# Substitutions in a nanobody against mitochondrial glutaredoxin-2

The target is mitochondrial glutaredoxin-2 from Endopterygota.

Target sequence: MSSKKLDLVKKLIESDFVVIFSKTFCPHCNVTKNIFEDIDQNFTAIELDRRKDCEEIQKVLKRITGARTVPRVFVNGVFIGGASDVKELYENGDLLKYLNNYNRT

Starting nanobody, numbered sequentially: QVQLQESGGGLVQAGGSLRLSCAASGISLSEVAAAWYRQTPGKQRERIAIIMVAGVTTYVDSVKGRFTISRDDAKNTMYLQMNSLIPEDTAVYYCNLVDVSGGRIDVFWGRGTQVTVSS

The two are predicted to dock like this:
Amino acid sequence: MSSKKLDLVKKLIESDFVVIFSKTFCPHCNVTKNIFEDIDQNFTAIELDRRKDCEEIQKVLKRITGARTVPRVFVNGVFIGGASDVKELYENGDLLKYLNNYNRT
Amino acid sequence: QVQLQESGGGLVQAGGSLRLSCAASGISLSEVAAAWYRQTPGKQRERIAIIMVAGVTTYVDSVKGRFTISRDDAKNTMYLQMNSLIPEDTAVYYCNLVDVSGGRIDVFWGRGTQVTVSS
């Protein structure tokens, strides 16, 4: 696993308040994006299927999150889960409560 | 009950160093995302460094190469080593924990410690 790709993933995680590692055709990724749109939260989606380094980035995501699956959702540098985790947090109100601890954009 | 105790702040000359500590009880630092924030008057609180559960660290550009976040699992304490300090680092520094588990997100903040860097 390249330290160069770890540094890239760190930069991507820091590139926005909400960063979603995603694939363009993934239904779970689309549901996750719709959740953030529903609560008026801007995000950056990193579409791995459009990148030549997709496999390398997924290996880094496995190391730092425990899984290589998409979506991998980061808020303010903190990994908060995949699609089912975000959906649960949204439905129980914890996602909005967490976001409201910040001056979000 | 989670408690966070920051220490190590103070007055330092430009070019100097400080080490901030955040001792935690009621929660294991190895199981949460831990971060340092800082706030200057009239500005929003800014996350400057984070250490993830897996031990991976990230920093904002303004502190890269000068600040190092770490944790000591045996002491359940997080640190921020601050080197090559400049007056722009003057701020209140806060420790922050984010526990993501069981369909919940719990956020914990310290009370903050003042760092003042004189020219």

All structures and binding changes here are computed predictions, not measurements.

## V56L/T57W/V98Y/R104H

Predicted affinity after V56L/T57W/V98Y/R104H stands far below that of the baseline, the starting nanobody. Originally, binder Val56 rests against target Leu6 and Ile64, and binder Val98 against target Val78 and Tyr98. Larger side chains may crowd these patches, but the mutant has no reliable pose to inspect.

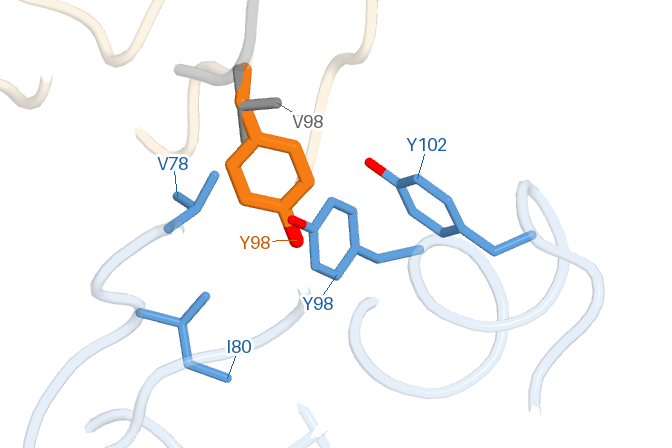
V98Y overlaid on the baseline pose, with the old side chain gray, the new one orange, and target Val78, Ile80, Tyr98 and Tyr102 blue. Each close-up shows one of several predicted models, with close polar atoms joined by dashes; the text counts only contacts that most of the models share.

## A34L

A34L is predicted to make the nanobody bind worse. Neither residue at this CDR1 position keeps contact with the target, yet binder Val56 loses touch with target Ile64. The extra bulk may shift CDR2 indirectly.

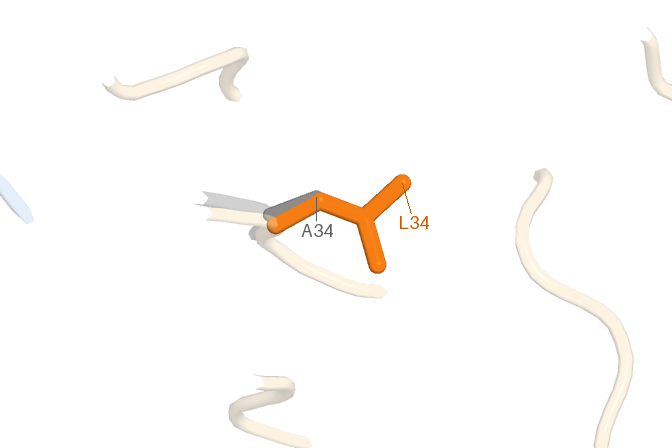
A34L, with no target residue close enough to draw.

## I50S/A54S/V56T/G103D

One would expect the I50S/A54S/V56T/G103D mutant to bind far more weakly than the baseline. Binder Ile50 had covered target Gly77 and Val78, while binder Ala54 and Val56 met target Ile64. Hydroxyl groups are plausibly poor partners for these nonpolar surfaces, though the new pose is uncertain.

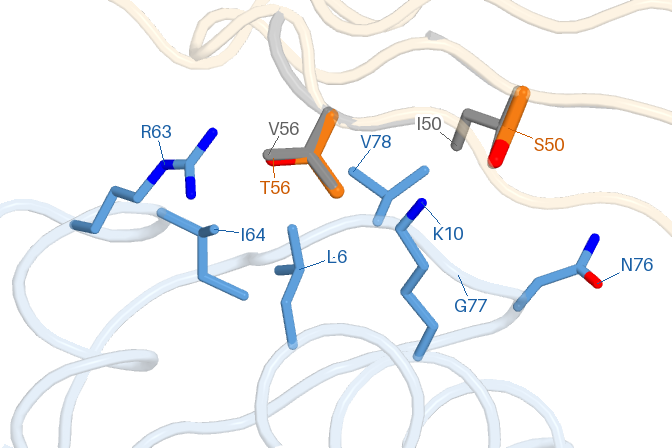
V56T and I50S overlaid on the baseline pose near target Leu6, Ile64, Gly77 and Val78.

## A54V/V56T/T58V

With A54V/V56T/T58V in place, the modelled target is engaged far worse. Binder Val54 still meets target Ile64, but Thr56 trades target Leu6 for Lys10. Binder Val58 lacks the hydroxyl with which threonine bonded to target Glu14. Either loss could matter, and a new contact between binder Met52 and target Ile13 does not compensate.

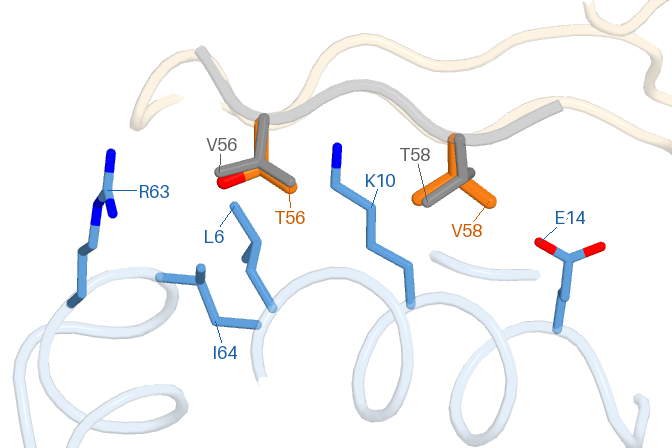
V56T and T58V beside target Leu6, Lys10, Glu14 and Ile64.

## M52R/A54T/V98L/V100P

Computed affinity after M52R/A54T/V98L/V100P falls far below the baseline, and no dependable pose emerges. Binder Met52 and Ala54 had touched target Ile64, and binder Val100 target Ile80. A charge beside nonpolar surface or a proline constraining CDR3 could each be costly.

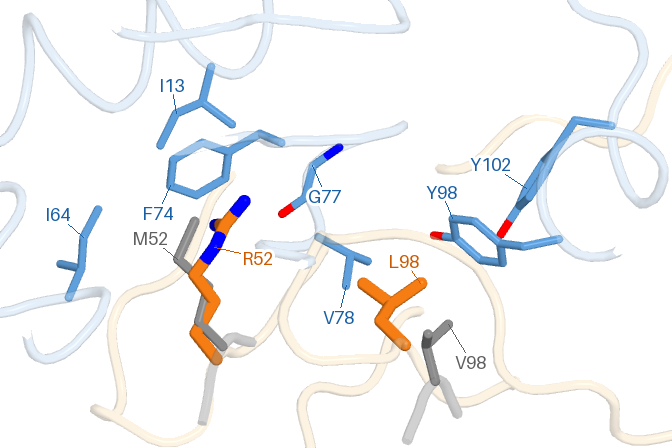
M52R and V98L overlaid on the baseline pose near target Ile64, Val78 and Tyr98.

## Y59L/V98F/R104M

Y59L/V98F/R104M makes predicted binding far worse, leaving the pose unresolved. Binder Tyr59 and Arg104 had only grazed the target. Suspicion therefore falls on position 98, where an aromatic ring may not fit between target Val78 and Tyr98, although that substitution is not isolated.

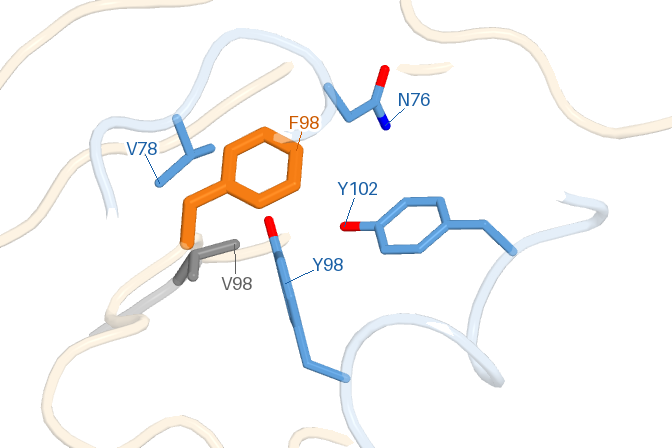
V98F overlaid on the baseline pose near target Val78, Tyr98 and Tyr102.

## Y59K/V100I/G103N/I105F

The Y59K/V100I/G103N/I105F mutant should bind far more weakly, according to the model, which cannot place it reliably. In the baseline, binder Ile105 nestles among target Ile80, Leu89 and Tyr98, and the Gly103 backbone hydrogen-bonds to target Asn92. Phenylalanine may overfill that site, and replacing glycine may strain the loop.

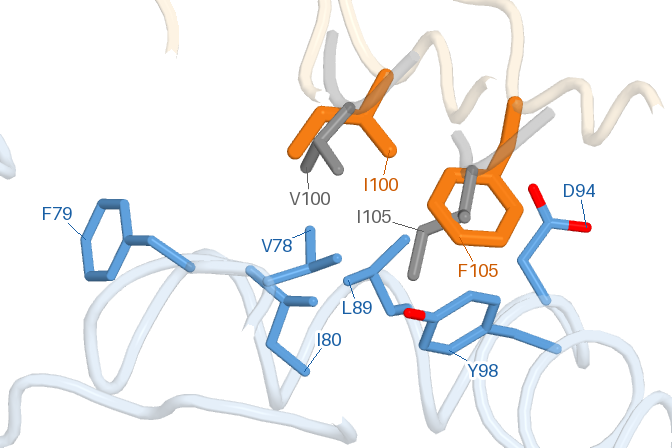
I105F and V100I overlaid on the baseline pose near target Ile80, Leu89 and Tyr98.

## I50M/Y59T/V100I

With I50M/Y59T/V100I, predicted engagement is far worse. Binder Met50 keeps target Gly77 but loses Val78, Thr59 gives up a faint contact with target Glu14, and Ile100 still meets target Ile80. Binder Val56 also leaves target Ile64, suggesting that CDR2 sits less snugly.

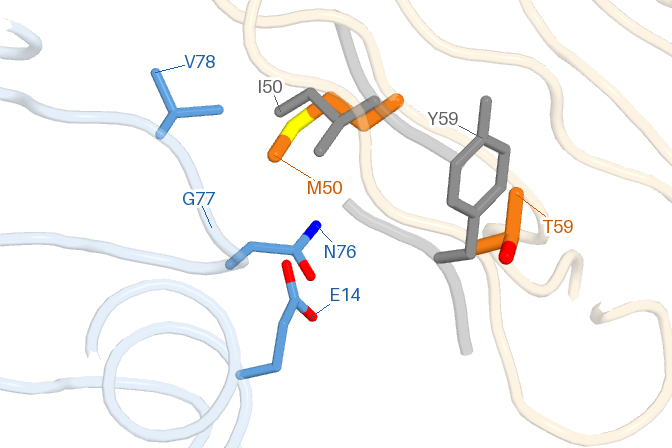
I50M and Y59T near target Glu14, Gly77 and Val78.

## V100A/G102D/I105S

Predicted affinity after V100A/G102D/I105S lies far below the baseline, with no trustworthy pose. Shrinking binder Val100 and Ile105 removes side-chain bulk that covered target Ile80. Binder Asp102 could also repel nearby target Glu88.

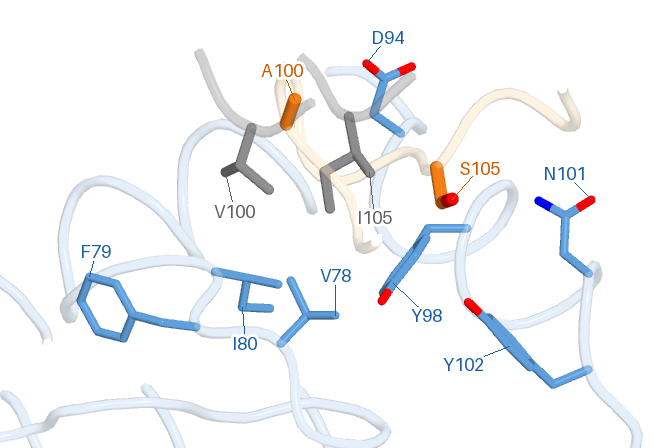
I105S and V100A overlaid on the baseline pose near target Ile80, Asp94 and Tyr98.

## S101A

S101A is predicted to make the nanobody bind better, and this mutant becomes the baseline. Neither serine nor alanine at this CDR3 position holds a target contact, so the contacts do not explain the gain.

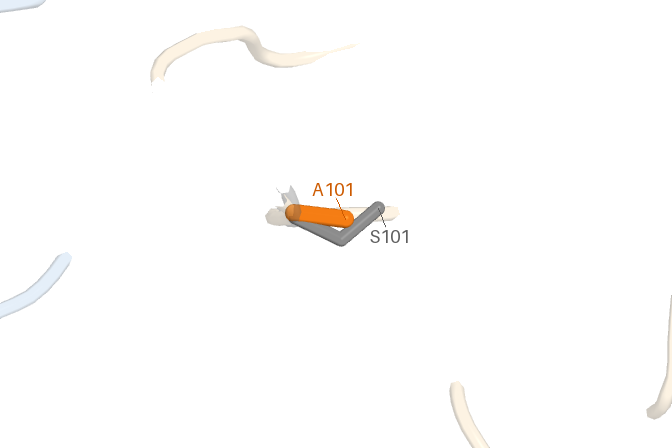
S101A, with no target residue near enough to show.

## T58V/V98P/V100G

One would expect T58V/V98P/V100G to bind far more weakly than the new baseline. The pose is uncertain, but the substitutions remove the hydroxyl that bonded to target Glu14 and the valines that met target Val78, Tyr98 and Ile80. Proline and glycine may also reshape CDR3.

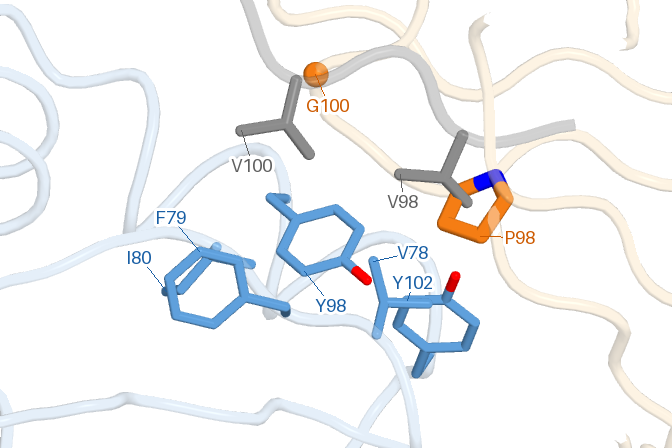
V98P and V100G overlaid on the baseline pose near target Val78, Ile80 and Tyr98.

## T57I/G103Q/V107E

With T57I/G103Q/V107E, the model engages the target far worse and finds no convincing pose. Binder Val107 had leaned on target Tyr98 and Asn101, where a charge may be unwelcome. Binder Thr57 and Gly103 had bonded through their backbones to target Lys10 and Asn92, so altered loop geometry is another possibility.

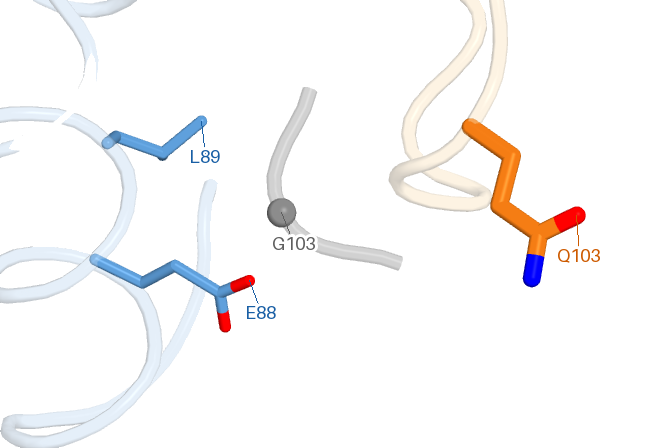
G103Q overlaid on the baseline pose near target Glu88 and Leu89.

## V100I/R104Q/V107W

Computed affinity after V100I/R104Q/V107W stands far below the baseline, without a settled pose. Tryptophan may be too large for the place binder Val107 held against target Tyr98 and Asn101. However, this is the third unsuccessful mutant containing V100I, which could also contribute.

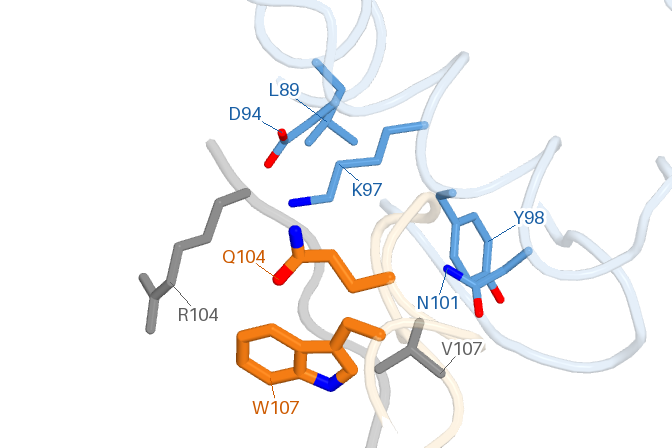
V107W and R104Q overlaid on the baseline pose near target Leu89, Asp94, Tyr98 and Asn101.

## L29V/E31T/V32A/T58I

L29V/E31T/V32A/T58I improves predicted binding, and all four substitutions join the baseline. The three CDR1 positions lack lasting target contacts before and after. Binder Ile58 gives up the hydrogen bond to target Glu14 but still lies against Lys10 and Glu14, perhaps covering their nonpolar stems, while binder Met52 regains target Ile64.

That hydrogen bond thus appears dispensable, so its loss need not explain the T58V mutants. No single substitution can be credited here.

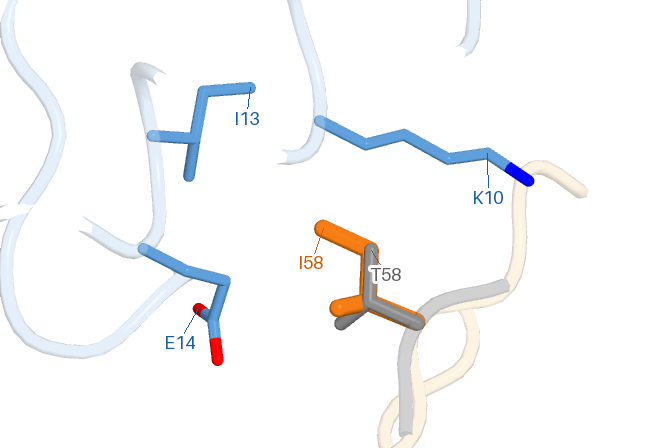
T58I beside target Lys10, Ile13 and Glu14.

## S28A/D99K/G102S

The S28A/D99K/G102S mutant is expected to bind more tightly, and it becomes the baseline. Binder Ser102 hydrogen-bonds to target Glu88, which glycine only brushed, while binder Met52 loosens from target Ile13. Positions 28 and 99 stay out of steady contact. The new bond may help, but so might the charge reversal at 99.

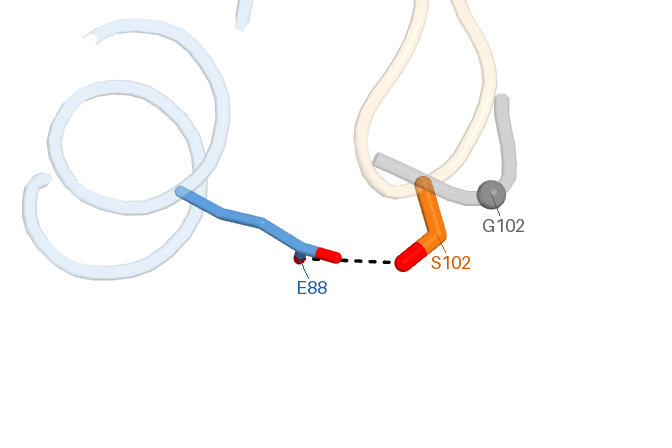
G102S beside target Glu88.

## S102N

With S102N in place, the target is predicted to be engaged about as well as by the baseline, which keeps serine. Binder Asn102 loses the bond to target Glu88, suggesting that this bond alone does not account for the preceding gain.

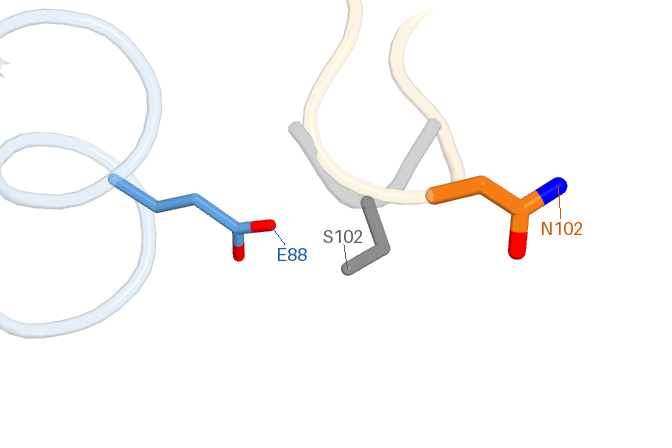
S102N near target Glu88.

## T57N

Predicted affinity after T57N stands about level with the baseline, and threonine stays. Both binder residues hydrogen-bond to target Lys10 through the backbone, which probably explains the tolerance.

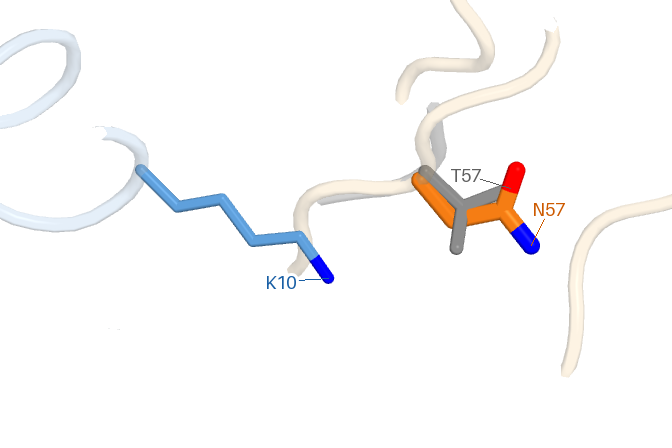
T57N beside target Lys10.

## I50A/M52N/S102R/V107I

I50A/M52N/S102R/V107I makes modelled binding far worse. Binder Arg102 forms a salt bridge with target Glu88, Ile107 retains target Tyr98 and Asn101, and binder Trp109 gains a hydrogen bond to target Asn101. However, binder Ala50 loses target Gly77, Asn52 only skims target Ile64, and binder Arg47 loses a hydrogen bond to target Asn76. These losses plausibly outweigh the new polar contacts.

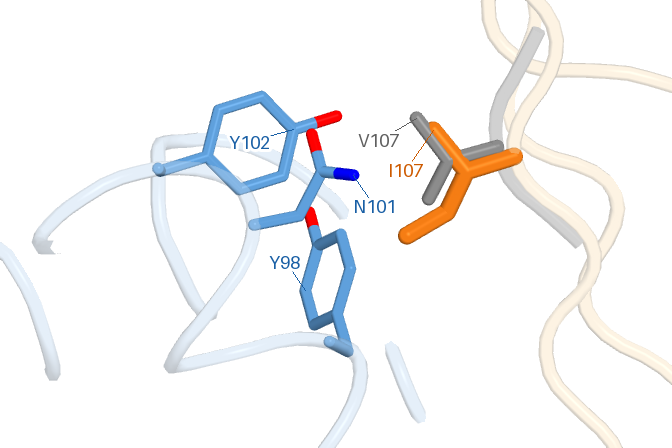
V107I beside target Tyr98, Asn101 and Tyr102.

## The resulting nanobody

The best design carries S28A/L29V/E31T/V32A/T58I/D99K/S101A/G102S. It is predicted to bind far better than the starting nanobody, with a confidently modelled interface.

Final sequence: QVQLQESGGGLVQAGGSLRLSCAASGIAVSTAAAAWYRQTPGKQRERIAIIMVAGVTIYVDSVKGRFTISRDDAKNTMYLQMNSLIPEDTAVYYCNLVKVASGRIDVFWGRGTQVTVSS

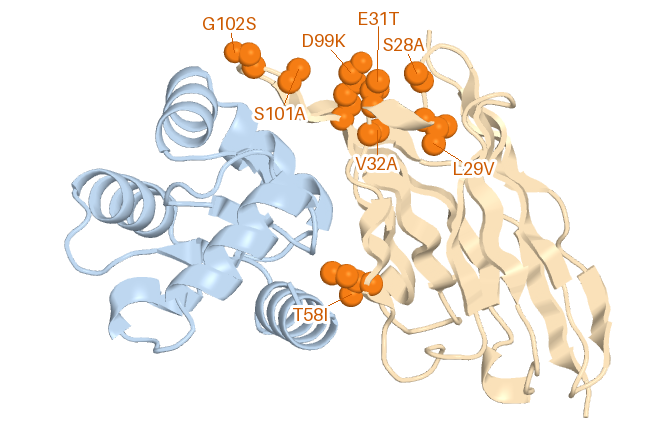
The final complex, with the target pale blue, the binder pale orange, and side chains that differ from the start as orange spheres.

## What this target wants from a binder

The predictions favor compact aliphatic side chains over the target's hydrophobic patch of Val78, Ile80, Leu89 and Tyr98, supplied by binder Ala33, Val98, Val100, Ile105 and Val107. In CDR2, they favor keeping Ile50 against target Gly77, and Ala54 and Val56 against target Ile64. Binder Ile58 suits target Lys10 and Glu14.

Polar contacts surround this core. In the framework, binder Tyr37 and Arg47 hydrogen-bond to target Asn76, and Arg47 forms a salt bridge with target Glu14. The backbones of binder Thr57, Gly103 and Ile105 bond to target Lys10, Asn92 and Asp94, respectively. Positions 57 and 102 each tolerate asparagine.

The predictions disfavor extra bulk at binder position 34, and mutants that put aromatic, polar, much smaller or proline residues at the core nonpolar positions or replace Gly103. Apart from position 34, these cautions rest on combined substitutions. The predicted gains come from mutants that preserve the core and alter its edges or residues outside the interface.